Q: What is the target?

A: It is an N-acetyltransferase domain-containing protein from Bacillales, possibly just one domain of it.

Q: Here is the target sequence: MEIRKPNDSEYKKILSLSPQALFEGTLGEAKPSDEKVKQLIEPLLQKGSYYLIATEGDNLMGWILIGTSKDQFTEKIYGFIYELFVLEEFRGNGIAKQLMETGIEHLKQGGYSEVRLSVYAGNQAIKLYEKLGFKNRTITMSMNI

And here is the starting design, a 78-residue minibinder: SQFDYFIRLYQEVEELVERGDPSEEERLTRSAERLEEAFAELMRDPGVSEAEKYEAASEYFMLYLQVEALQRRFRRQR

Co-folded model of the target and the binder:
């Protein structure tokens, strides 16, 4: 298994799968169109965010999208993980963990001392994030009335 | 500036999302539409720095998914 940046063909495949990936990441709450995905992601890529893919031969197995964001109160720049996805057929083999470890190392080498992400409550990936050392910063709660 | 305008709209939409009040659905929709327009104009403006464009793109990415989820929830409740 190799973790590296995608070529153009692999990038196009990632974009075609991104609506489903975002649908799963939001626990079925949102599924942007292909056009909206491009509007959301292309500006990030133009300014230094990038994908790393997990691949075996020609098989795309998953990806991570890493970049930075800014704390609106402190104005501190921190590393940020925008997307983490492993194709269903390759789950259960530690691929998400390896993508996260590689992405975190890239951000550390880029000079960032903090990395953040957002995740829906109930997402199974939370257990992985906790094992990697992520801690809750904020919690948004809701109640039907 | 166009960046400052985008940030103010972003904050307004963020507050509407945090409240999640079904009675504000019309306001949420209008404010989200204005935010999207402001984002597109900001990204086309050569006078906006690349750092400001990146910040706006990062903020818009994170907020858009929350807005879509809330709008979908409002439609299910009708």
């Amino acid at each position: 298994m190799e973790i590296r940046k995608p070529n153009d063909s692999e990038y196009k495949k990632i974009l075609s799968l991104s609506p489903q990936a975002l649908f799963e990441g939001t626990l079925g709450e949102a599924k942007p169109s292909d056009e909206k995905v491009k509007q959301l992601i292309e500006p990030l890529l133009q300014k230094g965010s990038y994908y790393l893919i997990a691949t075996e031969g020609d098989n795309l197995m998953g990806w991570i999208l890493i970049g930075t964001s800014k704390d609106q109160f402190t104005e501190k720049i921190y590393g940020f993980i925008y997307e983490l996805f492993v194709l269903e057929e390759f789950r259960g083999n530690g691929i998400a963990k390896q993508l996260m470890e590689t992405g975190i190392e890239h951000l550390k080498q880029g000079g960032y001392s903090e990395v953040r992400l957002s995740v829906y409550a109930g997402n199974q990936a939370i257990k992985l994030y906790e094992k990697l050392g992520f801690k809750n910063r904020t919690i948004t709660m809701s109640m039907n009335i | 500036s166009q960046f400052d305008y985008f940030i103010r709209l972003y904050q307004e939409v963020e507050e509407l999302v945090e409240r999640g009040d079904p009675s504000e659905e019309e306001r949420l929709t209008r404010s989200a539409e204005r935010l999207e327009e402001a984002f597109a104009e900001l990204m086309r403006d050569p006078g906006v720095s690349e750092a400001e464009k990146y910040e706006a793109a990062s903020e818009y990415f994170m907020l858009y998914l929350q807005v879509e989820a809330l709008q979908r929830r409002f439609r299910r409740q009708r």

Where do they meet?

A: The site includes the target's helical residues L40, I41, P43 and L44, strand residues T68 to K70, F80 and Y82, and loops around E29 and K47. The binder approaches mainly with its third helix, helped by its second. All structures here, and all verdicts on binding, are computed rather than measured.

Q: With the starting design as the current lead, what does F61Y in the binder do to target engagement?

A: Probably nothing appreciable. In the third helix, F61 nestles among the target's L40, I41, L44 and Y82. Tyrosine keeps those neighbours and adds a hydrogen bond to target E83, perhaps only repaying the cost of shielding its hydroxyl from water. The lead stays as it is.

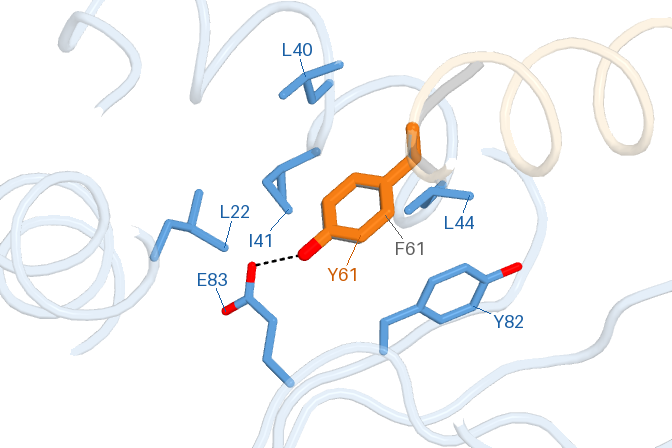
F61Y with target L40, I41, L44, Y82 and E83, showing the old side chain in gray, the new in orange and target residues in blue. Only one of the repeated predictions is pictured each time, with dashes for its possible hydrogen bonds; only those that persist from model to model count as bonds in the text.

Q: Is binding enhanced by S58V?

A: No, it is predicted to be greatly diminished. Binder S58, also in the third helix, hydrogen-bonds to target S69 and Y82. Valine is larger and cannot make those bonds, which may be why this mutant has no reliably modelled placement.

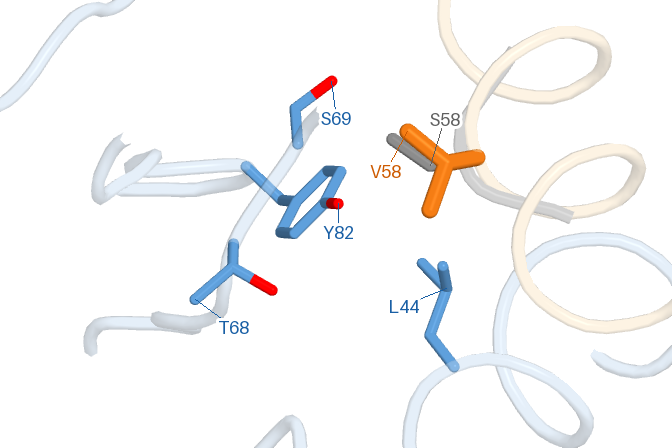
S58V with target L44, T68, S69 and Y82.

Q: Were the binder to carry Y64R, how would it fare?

A: Likely far worse than the current lead. Binder Y64 lies against target P32, K36 and L40. No dependable complex emerges with arginine, but a flexible, charged chain is plausibly a poor replacement for the ring's broad face.

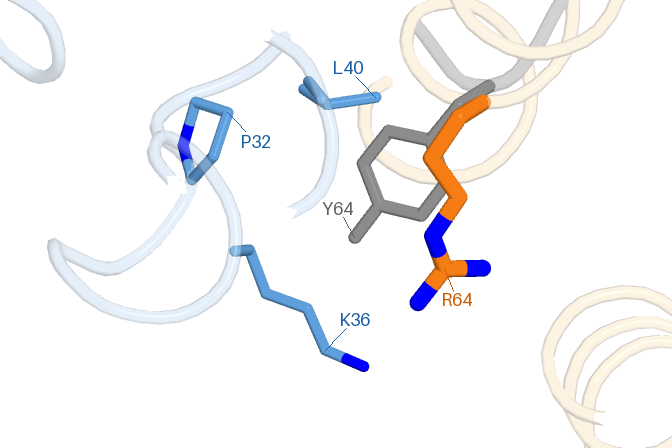
Y64R with target P32, K36 and L40.

Q: How would you rate F39K?

A: Harmful, most likely. F39, in the binder's second helix, rests against target P43. Lysine trades that for a hydrogen bond to the backbone of target Q39, while binder E50 and Y60 lose their polar links to target K47 and K36. Nonpolar contact seems the better fit here.

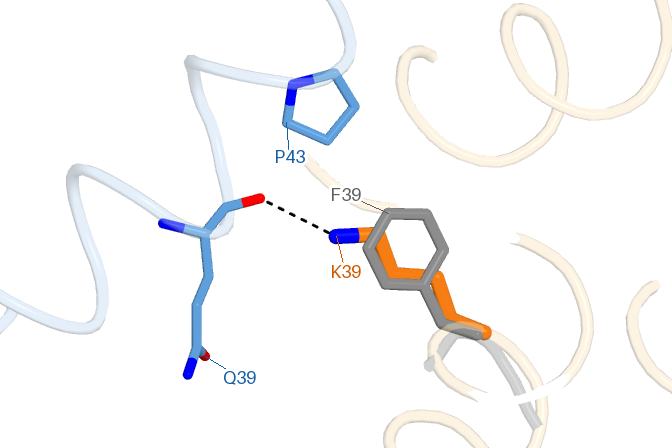
F39K with target Q39 and P43.

Q: What do you predict for S58R?

A: Probably much weaker engagement, with no trustworthy bound arrangement. Arginine can donate hydrogen bonds, but it is presumably too long to take serine's place between target S69 and Y82.

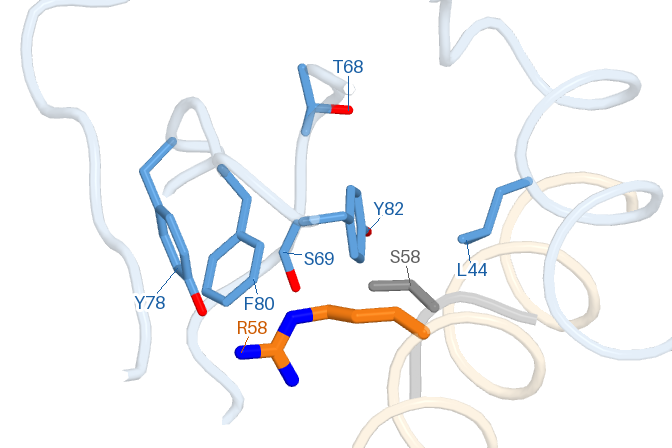
S58R with target S69, Y78, F80 and Y82.

Q: Does E55Y enhance binding?

A: No, a steep decline is predicted. E55, in the binder's third helix, forms a salt bridge with target K70. Tyrosine removes the negative charge, a likely cause, though the mutant's position is too uncertain to read contacts from.

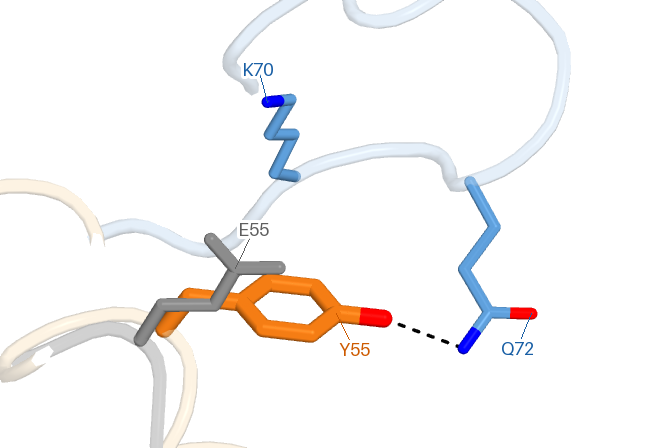
E55Y with target K70 and Q72.

Q: How would a binder with A69V fare?

A: Likely far better. Toward the end of the third helix, A69 touches only target E29, whereas valine also reaches T26 and Y120. Binder L65 shifts from target P32 to T26, and binder E50 loses its salt bridge to K47. The extra methyl groups appear to fill space that alanine leaves empty. This mutant becomes the current lead.

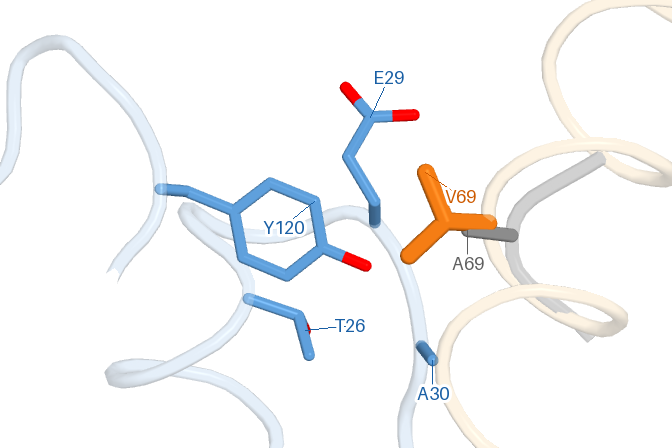
A69V with target T26, E29, A30 and Y120.

Q: How does F61Y rate with V69 in place?

A: Neutral, most likely. Tyrosine again preserves the ring's contacts and hydrogen-bonds to target E83, while binder L65 moves from target T26 to L22. An added bond need not bring a net gain, and F61 is retained.

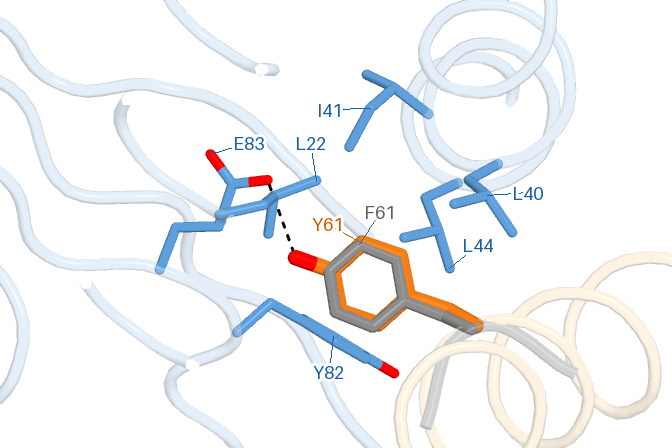
F61Y with target L22, L40, L44, Y82 and E83.

Q: What is the consequence of L65I?

A: Probably weaker engagement. Binder L65, a turn from V69, leans on target T26, but isoleucine only grazes L22, T26 and Y120. The two side chains are the same size, so branching nearer the backbone seems to spoil the fit.

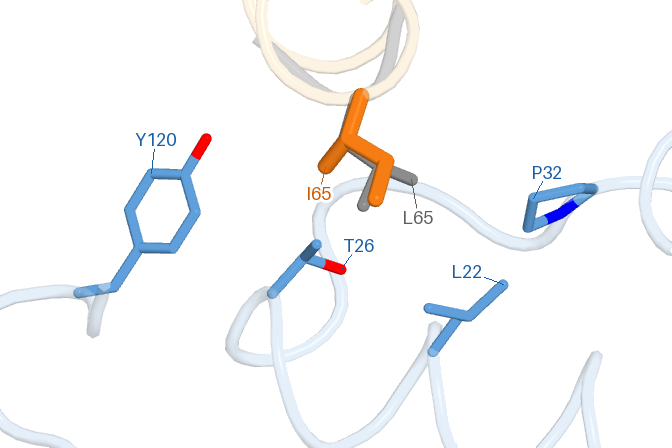
L65I with target L22, T26, P32 and Y120.

Q: Is binding improved in the Y64I mutant?

A: No, it is expected to fall sharply. In the current lead, Y64 spans target K36 and L40, and isoleucine keeps only L40. Taken with the arginine result, this suggests that the position needs the ring's shape as well as nonpolar surface.

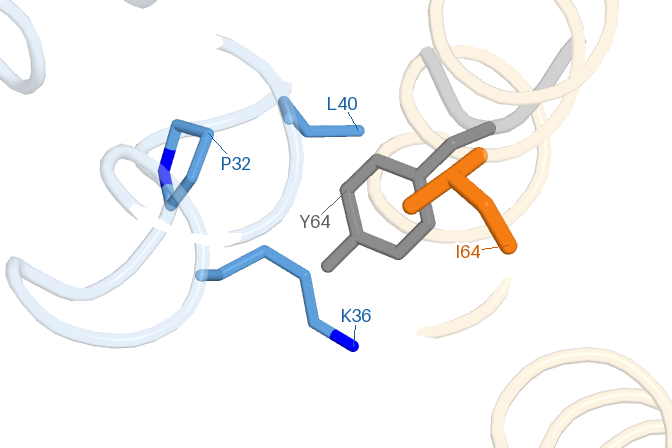
Y64I with target P32, K36 and L40.

Q: Were the binder to carry F61V, how would it compare?

A: Likely far worse than the current lead. Valine still meets target L40 and Y82 but falls short of I41 and L44, and neighbouring binder Y60 loses its hydrogen bond to target K36. Since phenylalanine and tyrosine both serve, this hydrophobic patch apparently needs a large side chain.

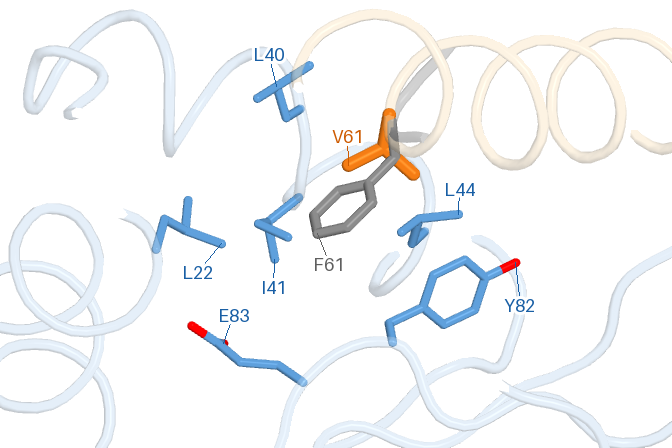
F61V with target L40, I41, L44 and Y82.

Q: What is your rating of S58I?

A: Very harmful, most likely, and no convincing complex is modelled. Like valine, isoleucine puts branched, nonpolar bulk where serine's hydroxyl bonds to target S69 and Y82, so both size and chemistry may count against it.

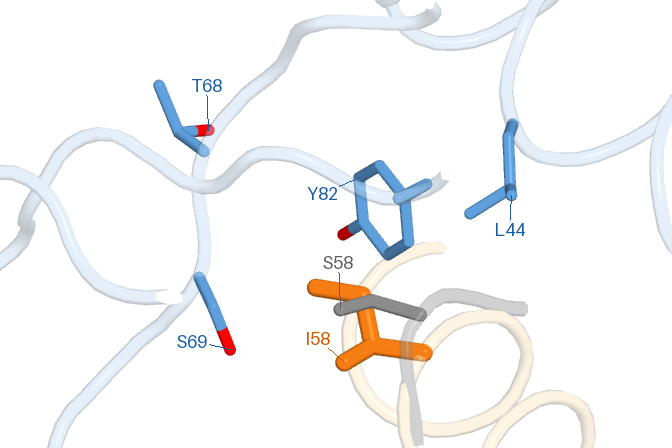
S58I with target L44, T68, S69 and Y82.

Q: What does S58Y do to engagement?

A: It probably weakens it greatly, again leaving the binder's placement unresolved. Tyrosine has a hydroxyl, but at the far end of a ring, presumably well past the spot where serine's meets target S69 and Y82.

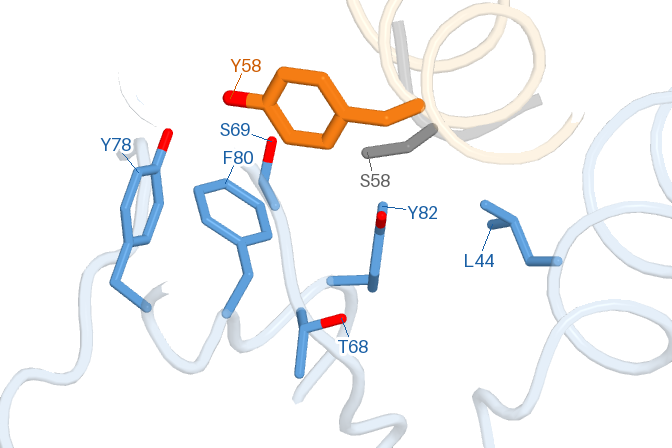
S58Y with target S69, Y78, F80 and Y82.

Q: Does Y54L strengthen binding?

A: No, it is predicted to be much diminished. Early in the third helix, binder Y54 fits against target L44, K47 and G48 and hydrogen-bonds to S49 and the backbone of T68. Leucine retains only the K47 contact, evidently lacking both the reach and the polar tip.

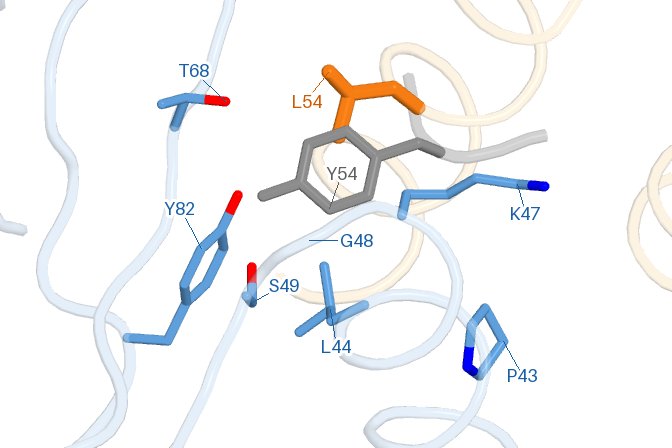
Y54L with target L44, K47, G48, S49 and T68.

Q: And how would Y54F fare?

A: Likely far worse than the current lead. Phenylalanine touches target K47 and T68, but loses the hydrogen bonds along with the L44 and G48 contacts. Only the hydroxyl has gone, which suggests that it anchors the ring in place.

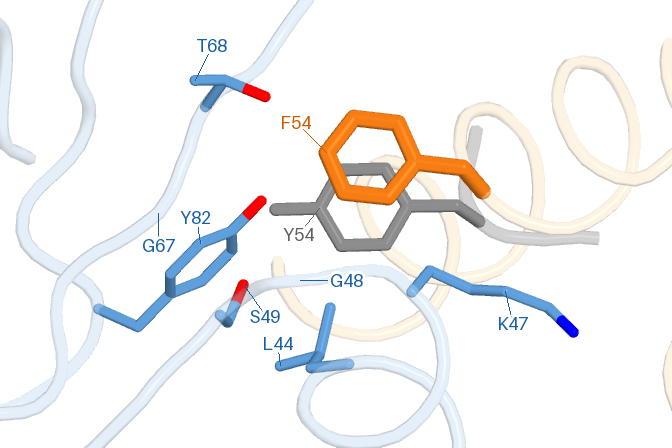
Y54F with target L44, K47, S49 and T68.

Q: How do you rate R72S?

A: Beneficial, most likely. In the current lead, R72, a turn beyond V69, rests against target E29 without a salt bridge. Serine keeps the contact and hydrogen-bonds to both the side chain and backbone of E29. A short polar group seems to suit this loop better than a long charged one. This mutant, carrying A69V and R72S, is now the current lead.

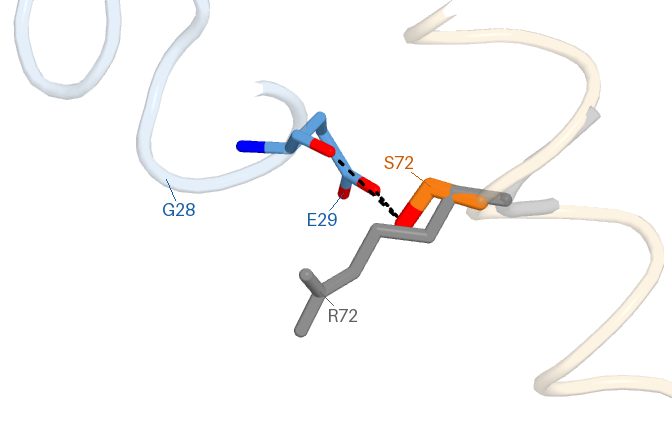
R72S with target G28 and E29.

Q: What do you expect from Y54E?

A: Probably much weaker engagement. Glutamate touches target K47 and hydrogen-bonds to T68, but gives up L44, G48 and S49. Considering leucine and phenylalanine too, the site appears to need ring and hydroxyl together.

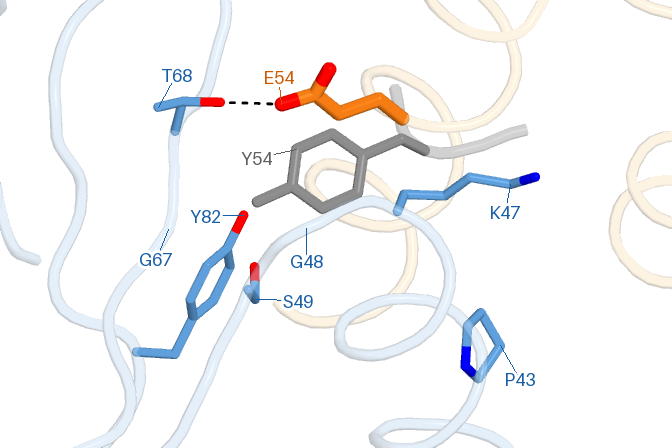
Y54E with target K47, G48, S49 and T68.

Q: Is binding enhanced by E55K?

A: No, a large loss is predicted. The salt bridge to target K70 disappears, and the new lysine hardly reaches that like-charged residue. Binder E59 also loses its hydrogen bond to target Q72. As with tyrosine here, the missing negative charge is a plausible cause.

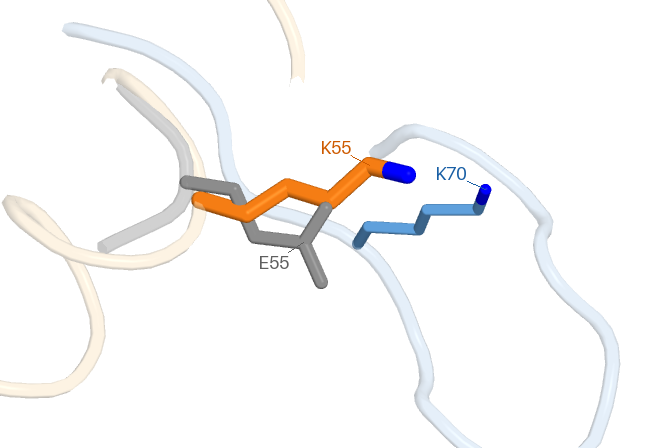
E55K with target K70.

Q: Were S58Y added alongside V69 and S72, how would it fare?

A: Likely far worse than the current lead. This time the ring is modelled against target S69, F80 and Y82, but without serine's hydrogen bonds. Binder E55 loses its salt bridge to target K70, and binder Y54 leaves target L44 and G48, as though the bulk displaces its neighbours.

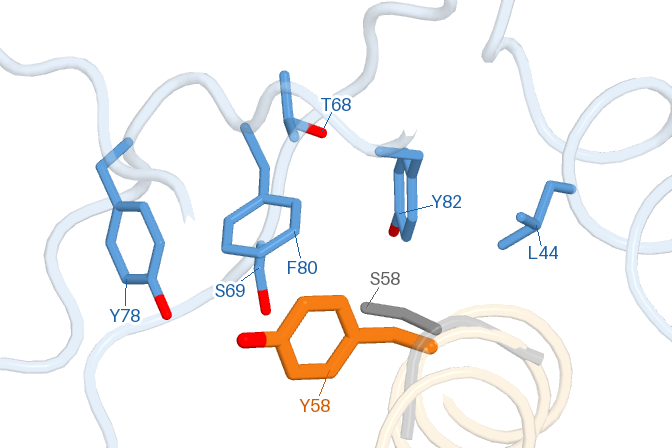
S58Y with target S69, Y78, F80 and Y82.

Q: Which design comes out best overall?

A: The one with A69V and R72S, which is predicted to bind far better than the start and has a confidently modelled interface.

Its sequence is: SQFDYFIRLYQEVEELVERGDPSEEERLTRSAERLEEAFAELMRDPGVSEAEKYEAASEYFMLYLQVEVLQSRFRRQR

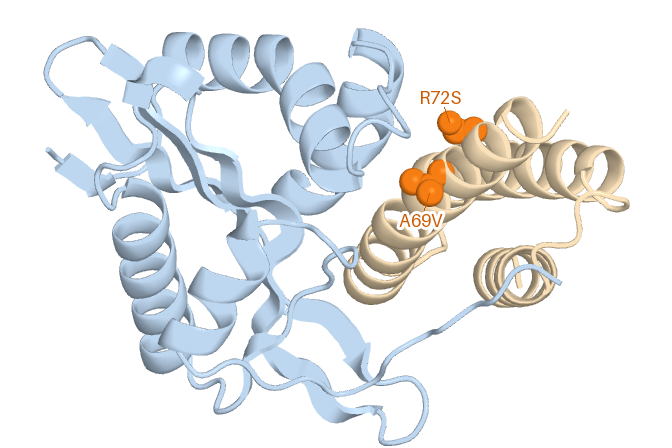
The final complex, with the target in pale blue, the binder in pale orange and the changed side chains, V69 and S72, as orange spheres.

Q: What does this target want from a binder?

A: The predictions favor a third helix with three aromatic anchors. Position 54 calls for tyrosine, whose hydroxyl can reach target S49 and T68. Position 61 takes phenylalanine or tyrosine against target L40, L44 and Y82, and position 64 does best with its tyrosine across K36 and L40. They also favor a small serine at 58, bonding to target S69 and Y82, and glutamate at 55 opposite K70.

Further along, the preference is for leucine at 65 and valine at 69 against target T26, then serine at 72 beside E29. In the second helix, phenylalanine is preferred to lysine at 39. The predictions argue against enlarging residue 58, replacing the anchor rings with non-aromatic side chains, swapping L65 for isoleucine, or removing the hydroxyl at 54 or the negative charge at 55.